Side-chain replacements in a minibinder against a Nif11 domain-containing protein

The target was a Nif11 domain-containing protein from Planktothricoides, and the sequence used may be a single domain of it. Its site was a largely helical surface, with exposed hydrophobic side chains bordered by charged ones.

Target sequence: MVSTNNWGITNETKEMFKHRVNPIVEHFLSTDTLFENLNRDEMIEVMVDAFSKNFSAEQLENMSDETLTAKIRSVLGLEALSHLFDDWTPEQIAEYEAAVKDVRRTW

Starting binder, 70 residues: MLTEEERRLARRRRVAGKLKRIIEEAGDLRDRPELRILLVTLDDPEALLKMPDPVWDRIERIVDQVEGRA

Co-folded model of the target and the binder:
Amino acid sequence: MVSTNNWGITNETKEMFKHRVNPIVEHFLSTDTLFENLNRDEMIEVMVDAFSKNFSAEQLENMSDETLTAKIRSVLGLEALSHLFDDWTPEQIAEYEAAVKDVRRTW
Amino acid sequence: MLTEEERRLARRRRVAGKLKRIIEEAGDLRDRPELRILLVTLDDPEALLKMPDPVWDRIERIVDQVEGRA
């Protein structure tokens, strides 16, 4: 065991967390085409990064499966949202951004 | 009595409120600056109505999945 870790995350804790997270992410990615463009291994690393920065090892161990699942679902939703415009050209994005910035409200 | 456009806007505002909550809640864990244009859109009723239907359909599906609701 590494004696000092960044507020409680060690390689052992990280691997145990991955074991817990993997089936949850796999479940969401396999059951809903909404997430079909998300890469499983990438999403597992996203979860490791997000949770290790925000929770201690003790907090993660004490987190219920229900709470963990809900937080993972929210992060996967955020990642899916980041791909909303993937099939837009840079021109379409620029035109929409300009239109949104130029929207005038009635005064 | 609401017009068809007013009903459409009300629905989109309700979904947008849920979406903002999702972005804020998940944003505490994971920052995605790419979502800035979406956040601007969510605050502007004319922008909400201008959003293309296919993009909006994806948003509704994401919101439904994240909330886990029927």
């Amino acid at each position: 065991m590494v004696s000092t870790n960044n507020w409680g995350i060690t390689n052992e804790t990280k691997e145990m967390f991955k074991h817990r997270v993997n089936p949850i992410v796999e479940h969401f990615l396999s059951t809903d085409t909404l997430f079909e463009n998300l890469n499983r291994d990438e999403m597992i690393e996203v979860m490791v990064d997000a949770f290790s920065k925000n929770f201690s090892a003790e907090q993660l161990e004490n987190m219920s499966d229900e709470t963990l699942t809900a937080k993972i679902r929210s992060v996967l939703g955020l990642e899916a949202l980041s791909h909303l415009f993937d099939d837009w050209t840079p021109e379409q994005i620029a035109e929409y951004e300009a239109a949104v910035k130029d929207v005038r409200r009635t005064w | 009595m609401l017009t068809e456009e007013e009903r459409r806007l009300a629905r989109r505002r309700r979904v947008a409120g849920k979406l903002k909550r999702i972005i804020e809640e998940a944003g505490d864990l994971r920052d995605r600056p790419e979502l800035r244009i979406l956040l601007v859109t969510l605050d502007d009723p004319e922008a909400l109505l201008k959003m293309p239907d296919p993009v909006w359909d994806r948003i509704e599906r994401i919101v439904d999945q994240v909330e886990g609701r029927a």

Nothing was measured in the lab: all structures were predicted, and each effect was judged from the computed interface.

In the starting model, binder helices 1 and 2 met around target L78 and L81, while helix 4 ran past target L84, L34 and F35. This binder served as the initial working design, against which a variant was compared until a better one displaced it.

Step 1. L29E, R32K and I59Q together made the modelled interface deteriorate sharply. The variant could not be placed reliably on the target. Binder L29 had rested on target N54, F55 and V75, and binder I59 on target L84, so polar side chains may have suited these mostly nonpolar spots poorly. The lysine preserved the charge that had paired binder R32 with target E79.

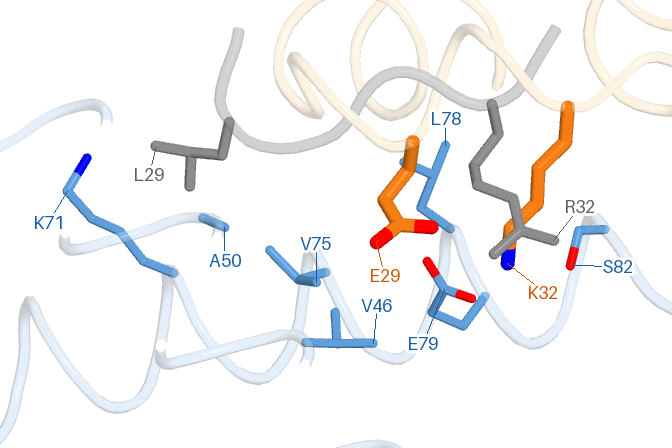
L29E and R32K laid onto the earlier pose near target V75, L78 and E79, with old side chains gray, new ones orange and target residues blue. Each close-up shows one of several predicted models, with close polar atoms joined by dashes; some don't hold up in repeat predictions, and the text doesn't count them.

Step 2. R30S, L35M and D44P were predicted to be strongly deleterious, and the pose became uncertain. Binder R30 had lain across target V46 and L78 and formed a salt bridge with E79, while binder L35 had packed against target L78, L81 and S82. Binder D44 had only grazed the target. Without a trustworthy structure, the loss could not be assigned.

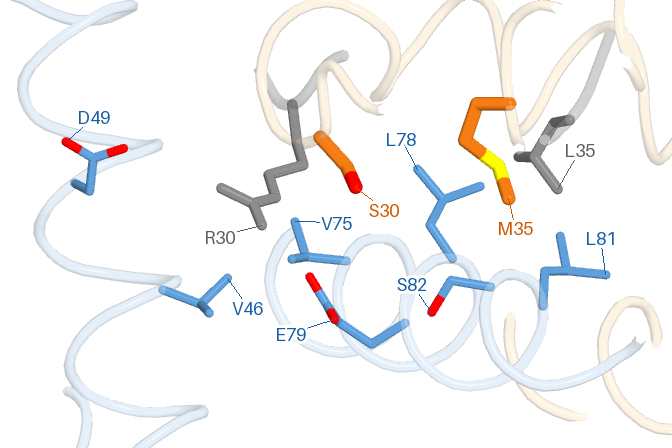
L35M and R30S beside target V46, L78, E79 and L81.

Step 3. A26Y, R58P and I62K were expected to hurt, and again no dependable pose emerged. Binder A26 had sat against target S74 and L78, where tyrosine may have lacked room. Proline could have distorted helix 4 besides removing the salt bridge from binder R58 to target D87. Lysine put a charge where binder I62 had nestled among target L34, G77, A80 and L81.

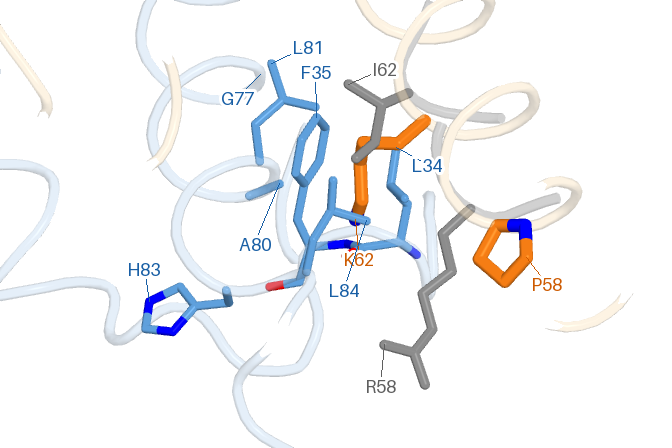
I62K and R58P laid onto the earlier pose near target L34, A80, L81 and L84.

Step 4. With Q65F, the modelled interface improved greatly. The glutamine in helix 4 had lain against target D32, L34 and F35. The phenylalanine kept F35, reached F28, R73 and L76, and made a backbone hydrogen bond with R73, while binder V66 lost its own. The ring probably filled a hydrophobic pocket that glutamine had left largely empty. Q65F entered the working design.

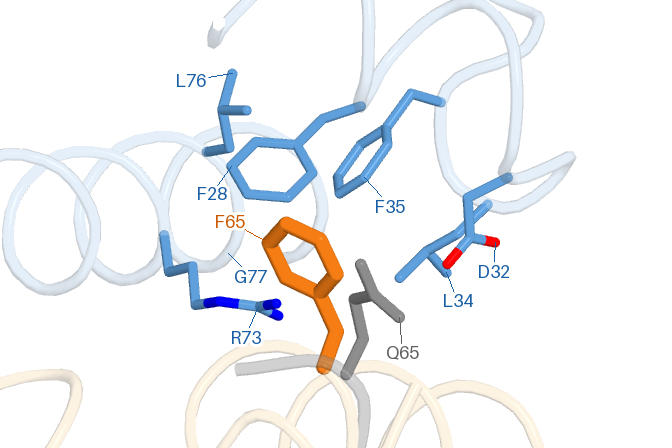
Q65F among target F28, F35, R73 and L76.

Step 5. L35K was predicted to be deleterious. In helix 2, the leucine had covered target L78 and L81, whereas the lysine only brushed L78. Binder R30 also lost its packing on that residue. A charged side chain was probably a poor cover for these leucines, and the working design kept L35.

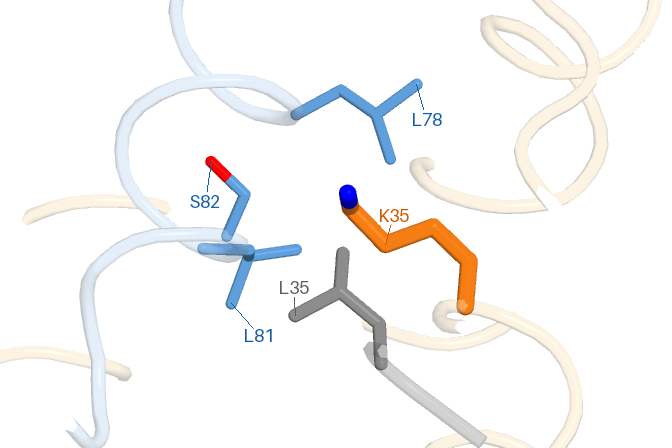
L35K next to target L78, L81 and S82.

Step 6. E34S, A47L and F65Y were expected to hurt considerably. Binder position 34 stayed marginal, and binder L47 gained packing on target V100 and V103. The tyrosine retained target F28, F35 and R73 and touched D32 and L34, but lost L76 and the backbone hydrogen bond. Its hydroxyl may have fitted the pocket badly, though it was not tested alone.

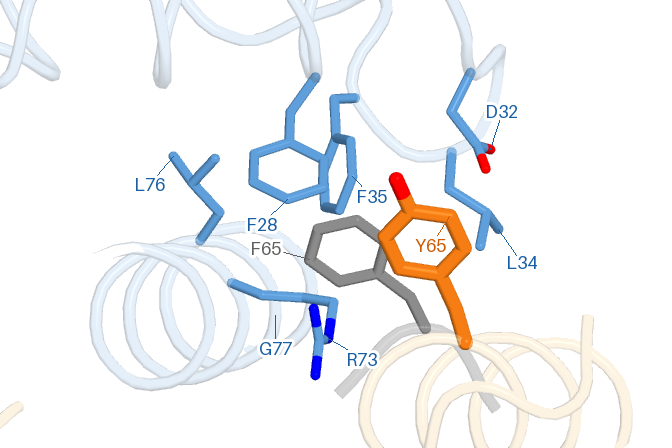
F65Y with target F28, D32, F35 and L76.

Step 7. Under R30V, R32K and F65V, the modelled interface deteriorated markedly. Binder V30 packed on target V75 and L78 but could form no salt bridge with E79, while binder K32 maintained one. Binder V65 reached only target L34 and F35, suggesting that valine was too short to fill the pocket.

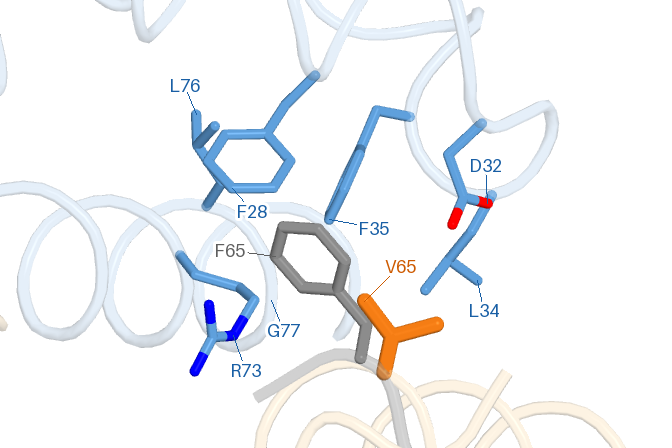
F65V with target F28, L34, F35 and L76.

Step 8. R30Q, P52E and F65A were predicted to be highly deleterious, leaving no credible pose. They removed the charge facing target E79, the proline resting on target W88 and the ring beside target F28. Any of these could have contributed.

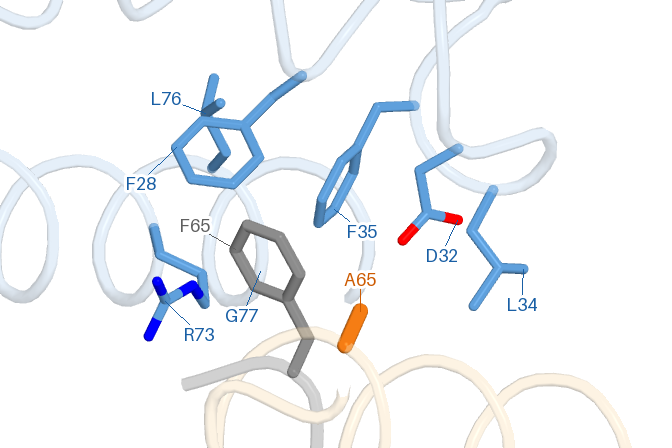
F65A near target F28, F35, R73 and L76.

Step 9. F65M was expected to hurt. Methionine held on to target F35 and R73 but lost F28 and L76. This single replacement suggested that hydrophobicity alone was not enough, and that the pocket suited a broad, rigid ring better than a flexible chain.

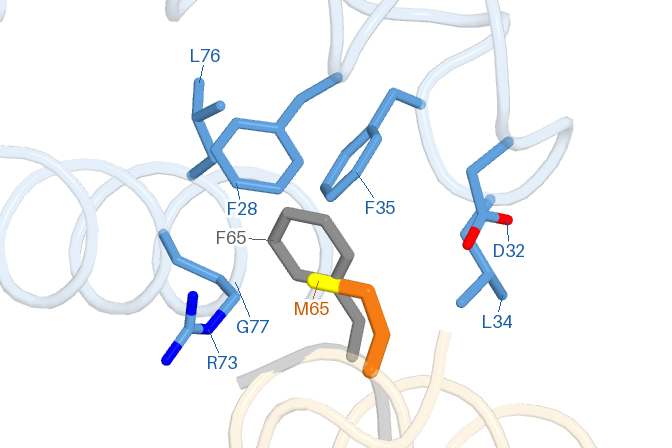
F65M among target F28, F35, R73 and L76.

Step 10. D44W, F65V and G68W caused a large deterioration in the modelled interface. Both tryptophans turned glancing contacts into packing, binder W44 on target V100 and V103 and binder W68 on target R73. Binder V65 touched target F35 and R73 but again missed F28 and L76. Added bulk elsewhere apparently did not make up for the underfilled pocket.

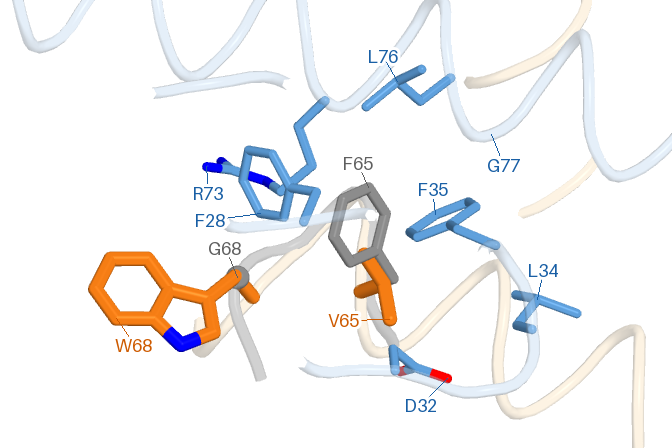
F65V and G68W around target F28, F35 and R73.

Step 11. M51L, R58Q and F65D were expected to hurt badly, and the prediction gave no reliable placement. Binder M51 had packed on target Y96, and binder R58 on target L84. An aspartate in the hydrophobic pocket was a plausible cause, but its share could not be separated.

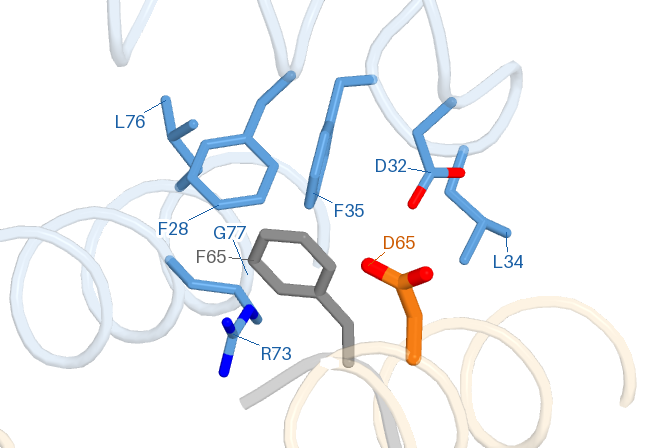
F65D near target F28, D32, F35 and R73.

Step 12. A47V, M51Y and F65W were predicted to be deleterious. Binder V47 packed on target A99 and V103, and binder Y51 added target W88 and a hydrogen bond to the Y96 backbone. The tryptophan retained target F28, F35 and R73 but not L76. Binder P52 also lost target W88, and binder V55 lost target L84, so the larger side chains may have shifted the fit. The working design still differed from the start only by Q65F.

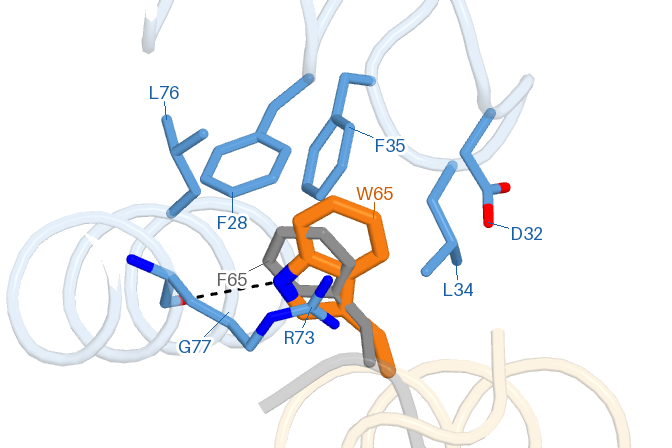
F65W with target F28, L34, F35 and R73.

Step 13. R32K, E46A and K50A improved the modelled interface. Like the arginine, binder K32 formed a salt bridge with target E79. In helix 3, E46 and K50 had made little or no contact, but A46 packed on target V103 and R104, and A50 on target Y96, A99 and V100. Binder D44 gained a salt bridge with target R104, although binder T41 lost target Y96. Trimming long, charged side chains may have let helix 3 settle closer. No replacement was isolated, and all three joined the working design.

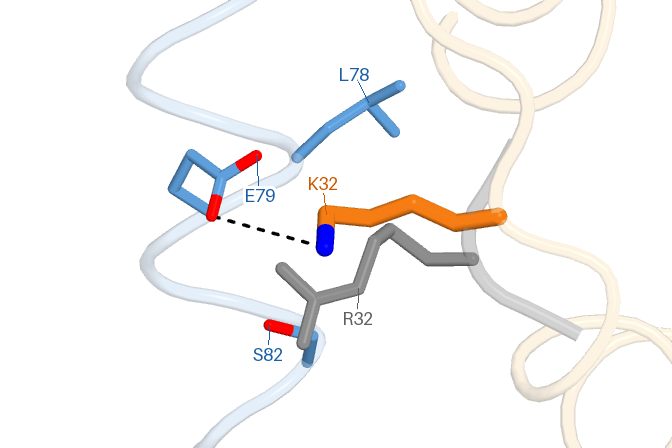
R32K beside target L78, E79 and S82.

Step 14. E5N, L35F and F65D were predicted to be severely deleterious. Binder position 5 lost its faint contact with target W107, while binder F35 covered target L78, L81 and S82. Binder D65 packed only on target L34 and lay close to target D32. Repulsion between the aspartates and the vacated pocket probably both contributed.

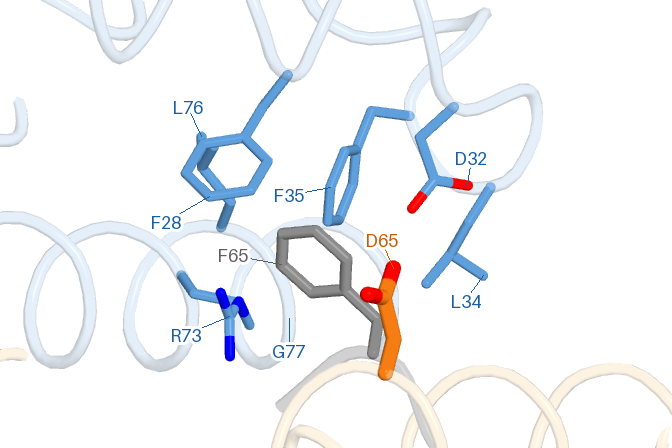
F65D with target D32, L34 and F35.

Step 15. R30V was predicted to be neutral. The valine in this binder loop kept target V75 and L78 but gave up V46 and the E79 salt bridge. Binder I22 and L35 gained packing on target L78 as binder A26 lost it. The salt bridge thus seemed dispensable, at least with binder K32 present, which made R30V a less likely cause of the loss in step 7. The working design kept R30.

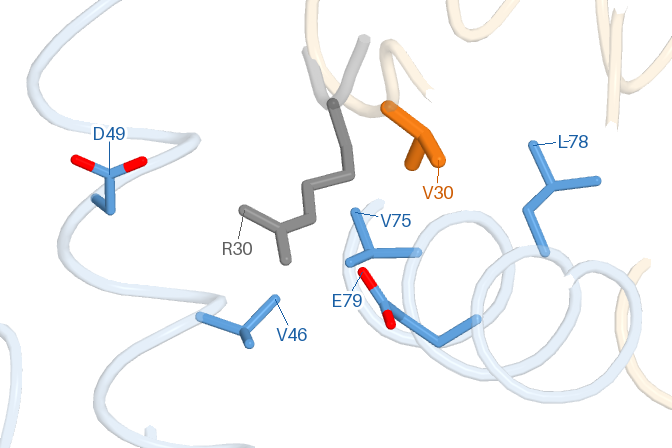
R30V near target V46, V75, L78 and E79.

Step 16. E5R, A26N and A70S were predicted to be beneficial. Binder E5, in helix 1, had scarcely reached target W107. The arginine packed on that ring and hydrogen-bonded to the side chain and backbone of target T106. Binder N26 kept target S74 but lost L78, and binder S70 preserved a backbone hydrogen bond with target R73. The arginine offered the clearest explanation, though it was not tested alone. All three were carried forward.

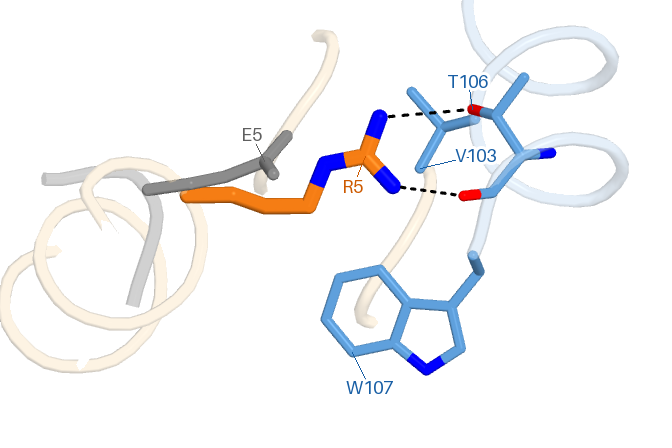
E5R beside target V103, T106 and W107.

The best design overall combined E5R, A26N, R32K, E46A, K50A, Q65F and A70S. Its modelled interface was confidently predicted and greatly improved over the start.

Final binder: MLTERERRLARRRRVAGKLKRIIEENGDLRDKPELRILLVTLDDPAALLAMPDPVWDRIERIVDFVEGRS

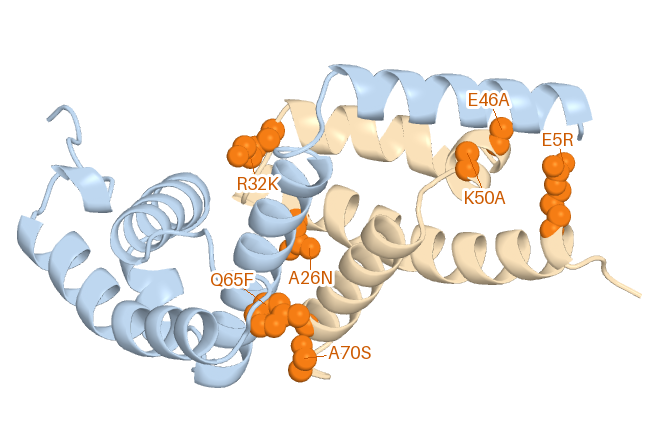
The whole final complex, with the target pale blue, the binder pale orange and side chains that differ from the start as orange spheres.

Against this target, the predictions most clearly favored phenylalanine at binder position 65, in the pocket formed by target F28, F35, R73 and L76. Glutamine and methionine did worse there, as did every combination with a smaller, acidic or other aromatic residue. They also favored leucine over lysine at binder position 35, on target L78 and L81. Binder L19, I23, L29, V55, I59 and I62 completed the hydrophobic face, and variants that made positions 29, 59 or 62 polar, or put proline in helix 4, fared poorly.

On evidence from combined replacements only, the predictions favored alanines at binder positions 46 and 50 against the target helix spanning Y96 to R104, and arginine at position 5 beside target T106 and W107. Either lysine or arginine at binder position 32 paired with target E79, while position 30 tolerated valine. The main things to avoid appeared to be charge on the hydrophobic patches, an acid next to target D32, and extra bulk at the edges bought at the cost of the phenylalanine.